A loop tyrosine, set among many arginines, was the landmark of this site on a putative bacterial 3-methyladenine DNA glycosylase.

Target sequence: MTLDPSASAASGTSRARRSPLAGLTAIPAAFYDRPADVVAREMLGALVVSDIGDVRCVAEIVETEAYVGPEDDASHAAARFGRTARNDPMFGPAGTAYVYRIYGVHWCLNTVTGAEGFGAAVLIRAAVPLAGIEWMRERRPDRPDRDLLRGPGNLARALAVDGTHNRLPMDRPPLWIAAGRGVPDAEVQTGPRIGITRAADWPLRFWVRGDPHVSRTPGGGSRRGG

Starting minibinder: QSEEFLEGLRRIAKYADRGSRDLLEHILSRARNYNMTPEEAFALFMEEFGDDIPEELAKRLKNLIKDLTNNFTADEILEILEEVQ

The two are predicted to dock like this:
């Protein structure tokens, strides 16, 4: 749930020690009301914050994918599908969560982008664990810390994200994005998205160059855009 | 022969739940798009999504993918999966 250190500073008790990342500033919803590819690139270095389960986990986003609207045949919201019960959250307000189950067992966390009704979103694929790492380890036991959030299914599991978080605004607890460091364009790599059959060569995956927390793609640079 | 095998594949795909078809599509598209073996693509998939997949099921999925790709190209398999959607 939401942490509020000022509410816990009651008389006669020692103040709870603040997390080193206390005072995080939520990225406002207006940030997401832009094209998905712009948002996906600019979310690199931002902090995904999970207050789910009354614990706080914080991670720095290092890999994203954009799903850019109805002409994007790889998107759940591609024009050929129309608006369905599954993809309906993608047409919601910018800055809300779209959480979907994939492969029967895993969740993927997306942020909705663009004008309400457009049907575009950013998938968060990988992040660097910064705080609350002990809870991530509990949720993904017997993994090196580097791997806790390395891939979209792993990330959702480590942050305790599931379908109950679908449609939540992402500018406030329990699942939100905070301002982080800027990632210069020279440090950003771009390439094809993972695990899609249509629009396979579109360069809509963005990641921080050389960061070991980015998901692995052996031989992944061999295709020249498709 | 190969026509009988193709018909068997269509029956399996028709009865597979959507999650199983999406999983197979992910692995085969990854192998094709990044010019890697199906085994490499399966290993990368398991790194990203394998936590809840029982070891025995993972072994059977790996063997299934190997058998399919020994008999058919990734494109042929992906076409059949699209047909049953």

All structures and binding outcomes here were predicted by computer, and none was measured. Residues numbered above 85 belong to the target, and the rest to the binder unless stated otherwise.

The tyrosine, Y103, lay against binder helices 2 and 3. Helix 2 continued along target loop I194 to T197, while helix 3 and the loop after it presented acidic side chains to R125, R140, R143, R157 and R216.

The first candidate was L23->M + D51->E. L23 in helix 2 rested against Y103, and D51 in the loop formed salt bridges with R140, R143 and R157. The candidate was a better predicted binder and became the running best. Both new residues kept the same partners, so the contacts did not explain the gain.

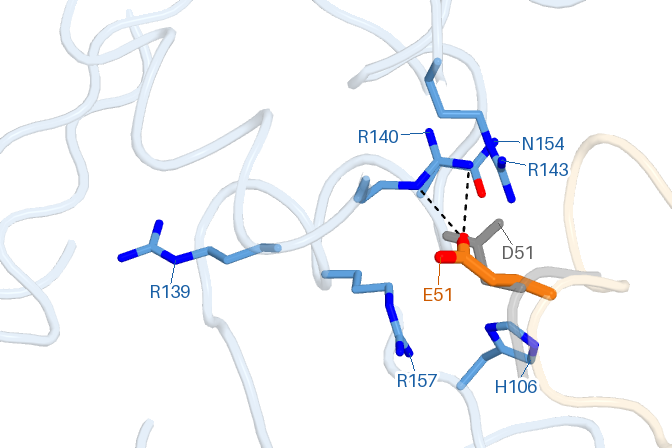
D51->E near target R140, R143 and R157, with the old side chain in gray, the new one in orange and target residues in blue. Throughout, dashed lines are the polar contacts of just the one model drawn; the text goes by what most predictions agree on, which may be fewer bonds.

In D22->E + D52->G, the helix 2 aspartate had touched Y103, while the loop aspartate had touched V105 and paired with R157. This candidate scored above the running best and replaced it. E22 stayed on Y103, G52 gave up the salt bridge, and neighboring E51 gained backbone hydrogen bonds to H106 and R157. Glycine's flexibility may have let the loop settle, though E22 could also have contributed.

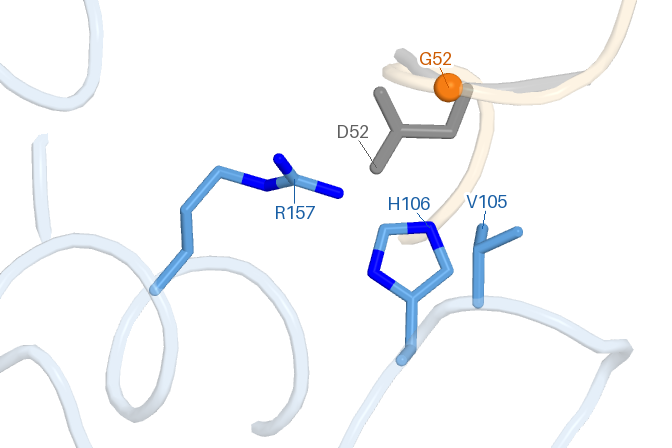
D52->G beside target V105, H106 and R157.

F49->Y + E82->S altered a helix 3 ring nestled among Y103, H106, P152 and G153, and a helix 5 glutamate paired with R198. Predicted binding was about the same, and neither mutation was kept. Y49 retained most of the ring's contacts, while S82 had no lasting partner. The R198 salt bridge seemed dispensable.

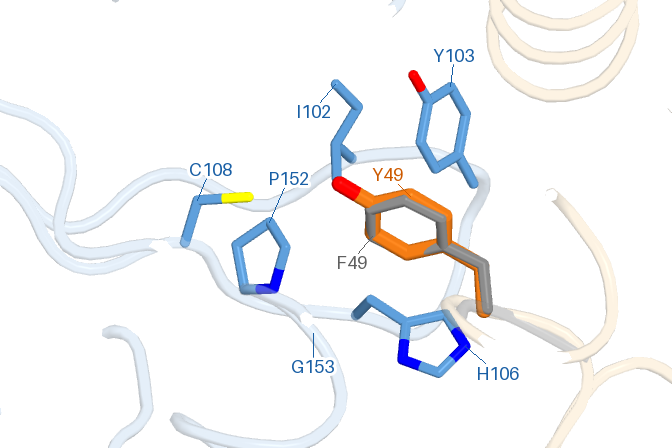
F49->Y among target Y103, H106, P152 and G153.

R30->K + E48->Y + E51->G changed a helix 2 arginine that touched I194 and hydrogen-bonded to the R216 backbone, along with the glutamates paired with R125 and R140, respectively. The candidate scored far below the running best. No reliable bound arrangement emerged. Removing acids that faced such a positive surface was a likely cause, though the mutations were not tested separately.

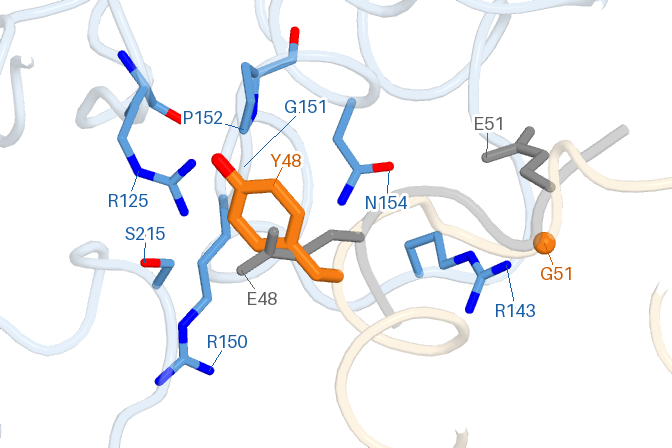
E48->Y and E51->G overlaid on the earlier design's pose, near target R125, R143 and N154.

E22->K + F45->Y replaced residues that met Y103 from helices 2 and 3. This was a much poorer predicted binder. K22 lost steady contact, Y45 only grazed Y103, and binder H26 and F49 also let go of that ring. A lysine near R86, or an extra hydroxyl in a close-fitting spot, may have disturbed the whole cluster.

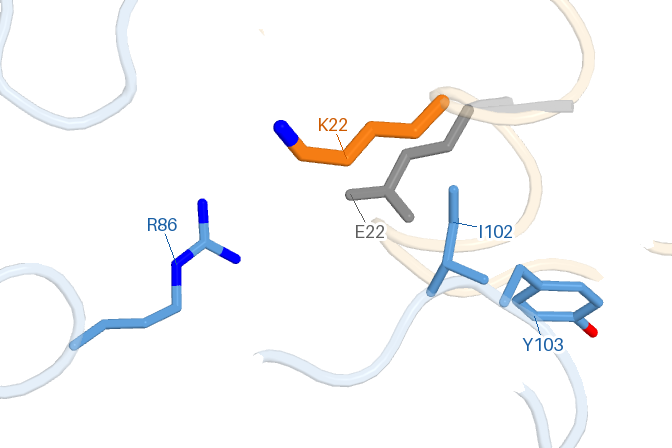
E22->K near target R86, I102 and Y103.

F45->I + F49->R exchanged both helix 3 phenylalanines that lay against Y103, with F49 also reaching H106 and P152. The candidate was predicted to bind far more weakly, and the model could not place it with confidence. Arginine probably suited the F49 niche badly, replacing a nonpolar ring with a positive charge on an already positive target.

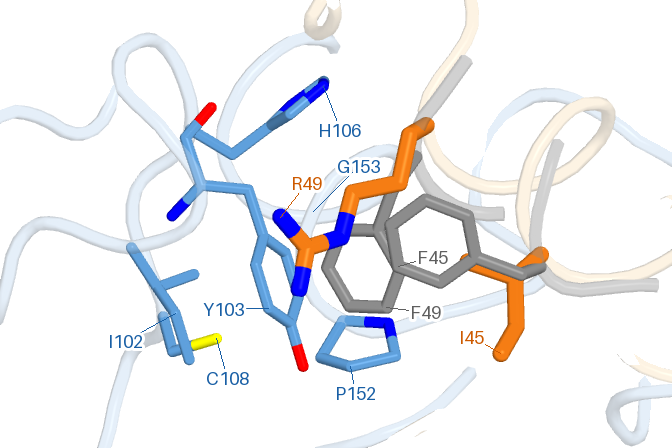
F45->I and F49->R overlaid on the earlier design's pose, near target Y103, H106 and P152.

E22->T + R30->K involved the glutamate on Y103 and the arginine that reached I194 and R216 while sitting near the like charge of R125. The pair was predicted to destabilize the complex. T22 still touched Y103, but K30 only brushed I194 and lost the hydrogen bond. Lysine may have kept arginine's unfavorable charge without its useful contacts, although the lost acid at 22 could also have mattered.

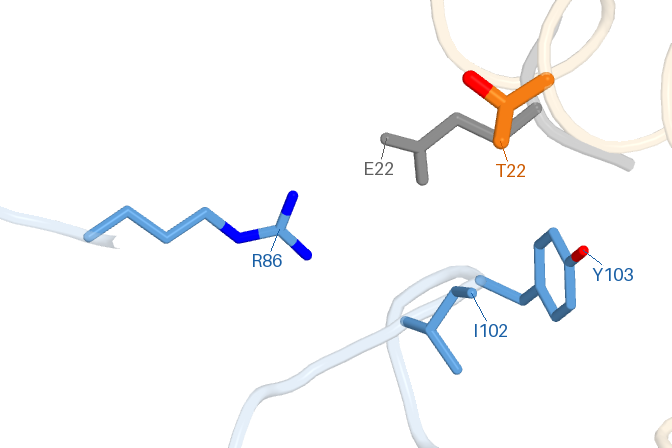
E22->T near target R86, I102 and Y103.

In M36->Q + F45->I, the methionine had rested on P218 from a binder loop, and the phenylalanine on Y103. The candidate scored below the running best. Both replacements kept those partners, but helix 2 contacts with P192 to G195 were rearranged. Polar glutamine may have been a poorer match for proline, or isoleucine a poorer match for tyrosine's flat face.

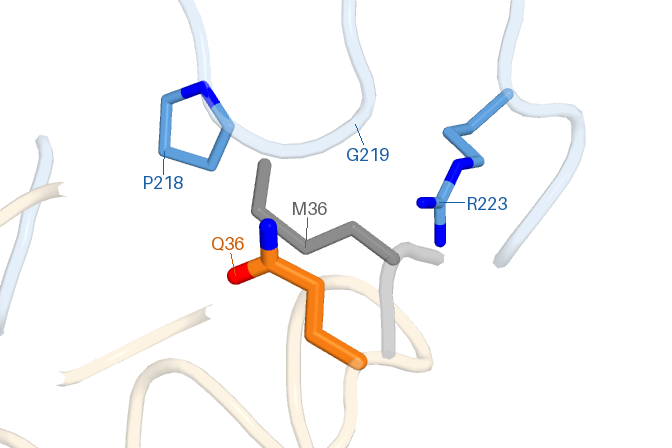
M36->Q near target P218, G219 and R223.

M23->R + L44->I changed the methionine against Y103 and a helix 3 leucine against R216. Predicted binding was much weaker, with no dependable complex to inspect. Arginine would have brought charge into the largely nonpolar cluster around Y103, a plausible cause, though isoleucine's branched shape could not be excluded.

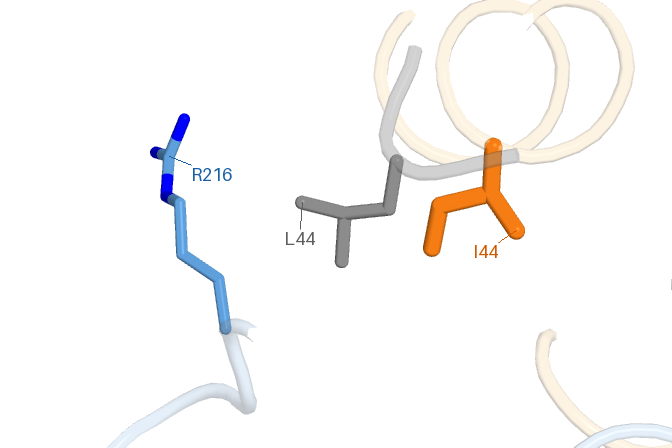
L44->I overlaid on the earlier design's pose, beside target R216.

E48->R + E51->R reversed the charges that paired with R125 and R140. The candidate was a far poorer predicted binder and found no convincing position on the target. Attraction had presumably become repulsion where the target's arginines crowded together.

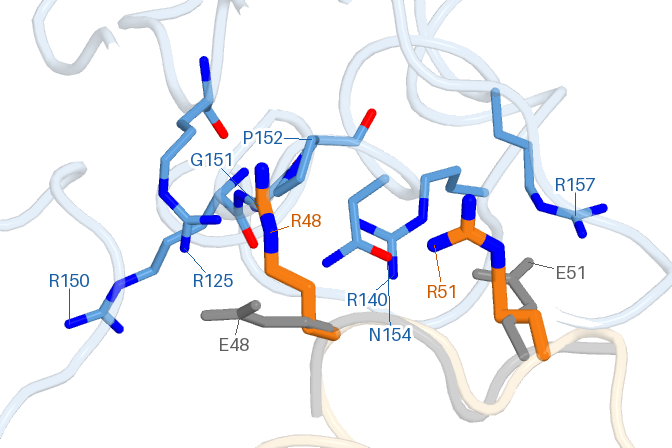
E48->R and E51->R overlaid on the earlier design's pose, near target R125, R140 and R157.

R30->D + G50->S + E82->A altered the arginine by I194 and R216, a loop glycine that skimmed H106, and the partner of R198. It scored about level with the running best and was set aside. D30 hydrogen-bonded to the G195 backbone and touched P218, while binder Y34 lost its hold on P192 and I194. S50 and A82 made no persistent contacts. Position 30 apparently did not need a positive charge, and E82 again looked optional.

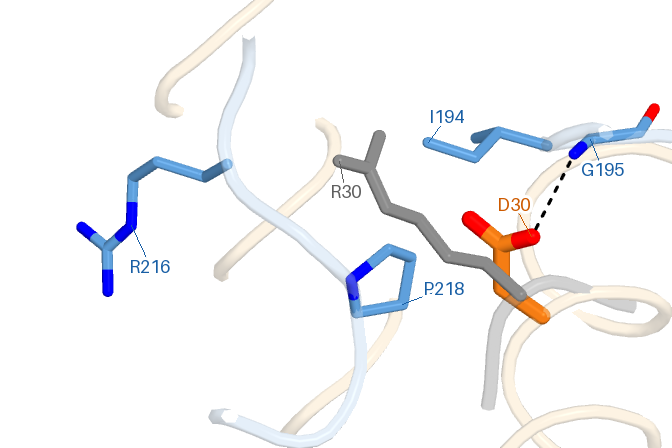
R30->D among target I194, G195, R216 and P218.

E25->K + S29->A + L44->Y changed two helix 2 residues touching T197 and the leucine on R216. This candidate was predicted to bind more tightly and became the running best. K25 still met T197, A29 lay along G195, I196 and T197, and Y44 covered R216, T217 and P218. Binder E48 also gained a hydrogen bond to S215. A small side chain nestling against one loop and a broad ring covering another plausibly improved the fit, but no mutation could be credited alone.

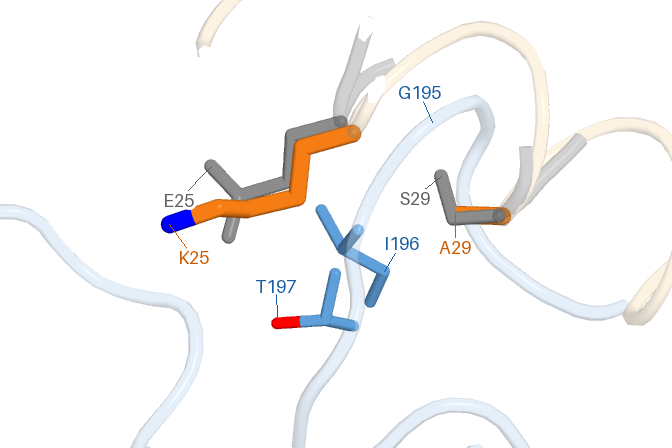
E25->K and S29->A along target G195, I196 and T197.

M23->W + E48->L replaced the methionine on Y103 and the glutamate that engaged R125, G151 and S215. The candidate was predicted to destabilize the complex severely, and its placement was uncertain. Leucine could form neither the salt bridge nor the side-chain hydrogen bond, and tryptophan may have been too bulky beside Y103.

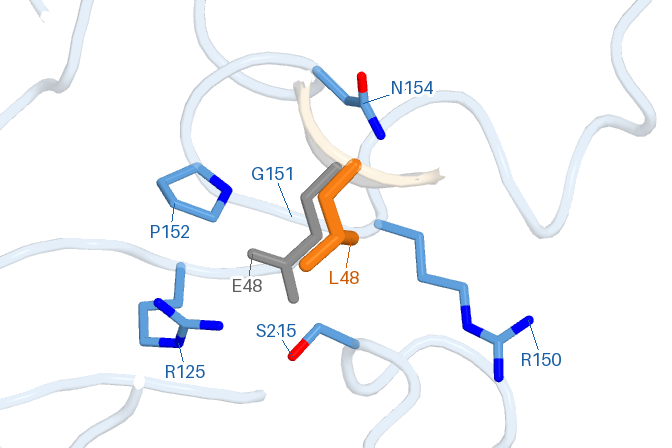
E48->L overlaid on the earlier design's pose, near target R125, G151 and S215.

E51->D + K66->E shortened the acid paired with R140, R143 and R157 and reversed a helix 4 charge with no regular target partner. Predicted binding was essentially unchanged, so the running best stood. D51 made the same salt bridges, and E66 stayed out of contact. Charge seemed to matter more than length at 51, hinting that the first candidate's gain may have come from M23.

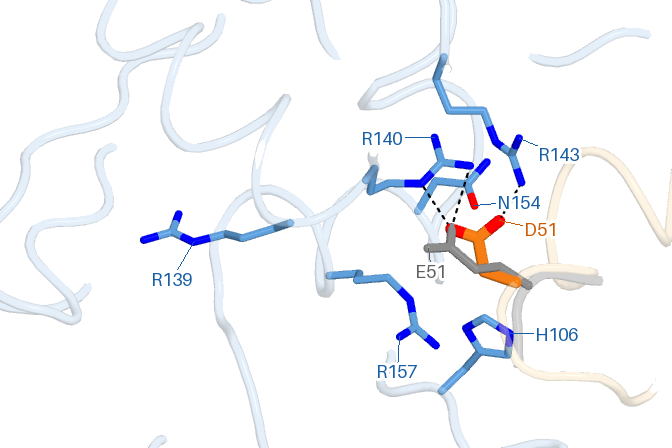
E51->D near target H106, R140, R143 and R157.

R30->F + M36->I changed the arginine, by then left with only its unfavorable proximity to R125, and the methionine on P218. The pair was predicted to stabilize the complex and was carried forward. F30 fitted against I194, T217 and P218, I36 stayed on P218, and binder E22 gained a salt bridge with R86. Trading a repelled charge for a ring between two target loops was a likely benefit. Since the earlier candidate with aspartate here had only broken even, the added packing may have mattered more than removing the charge, though I36 could have helped too.

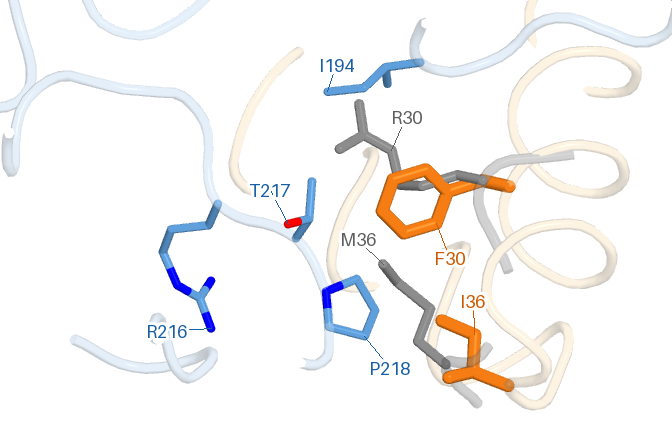
R30->F and M36->I near target I194, T217 and P218.

A43->D + L57->R altered residues in helices 3 and 4 that had no consistent target contact. The candidate scored much the same as the running best and was not adopted. D43 found no partner and R57 only skimmed Y103 and V105, so both probably lay too far out to matter.

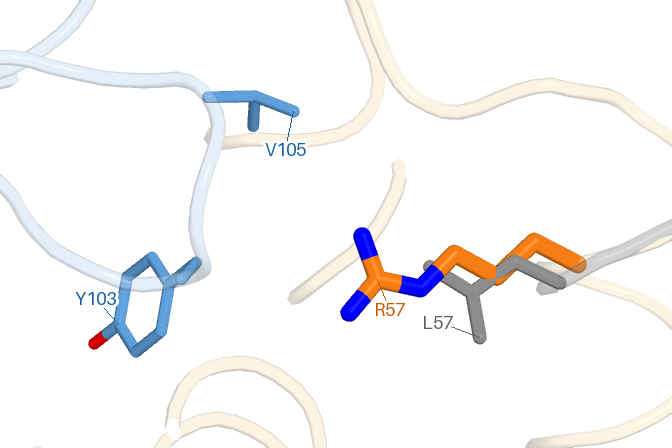
L57->R near target Y103 and V105.

The best design overall was the candidate that introduced F30 and I36. It was a far better predicted binder than the start, with a confidently modelled interface, and carried D22->E + L23->M + E25->K + S29->A + R30->F + M36->I + L44->Y + D51->E + D52->G.

Final sequence: QSEEFLEGLRRIAKYADRGSREMLKHILAFARNYNITPEEAFAYFMEEFGEGIPEELAKRLKNLIKDLTNNFTADEILEILEEVQ

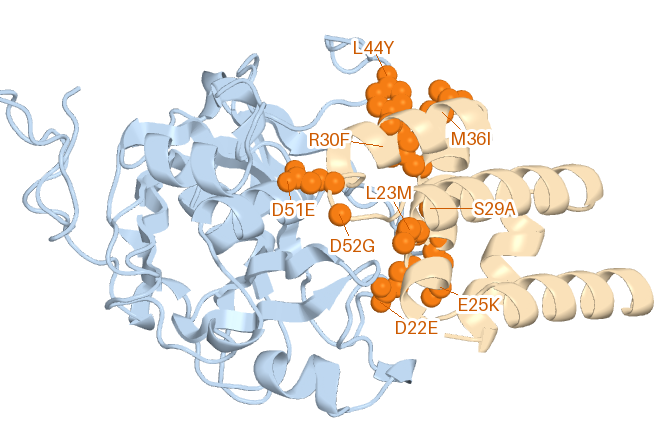
The final complex, with the target in pale blue, the binder in pale orange and side chains that differ from the start as orange spheres.

Although every candidate combined mutations, the predictions favored a consistent pattern. Around Y103, they favored a close, largely nonpolar cluster of M23, H26, F45 and an aromatic ring at 49, with glutamate at 22 within reach of R86. Facing the arginines, they favored glutamate at 48 for R125 and either acid at 51 for R140, R143 and R157, followed by glycine at 52. Along I194 to T197 and R216 to P218, they favored a small residue at 29, aromatic rings at 30 and 44, and a nonpolar side chain at 36. Positions 43, 50, 57, 66 and 82 appeared tolerant of the changes tried.

The changes to avoid were those found in the poorer predicted binders: positive charge at 22, 23, 48, 49 or 51, loss of the acid at 48 or 51, tryptophan at 23, and replacement of F45.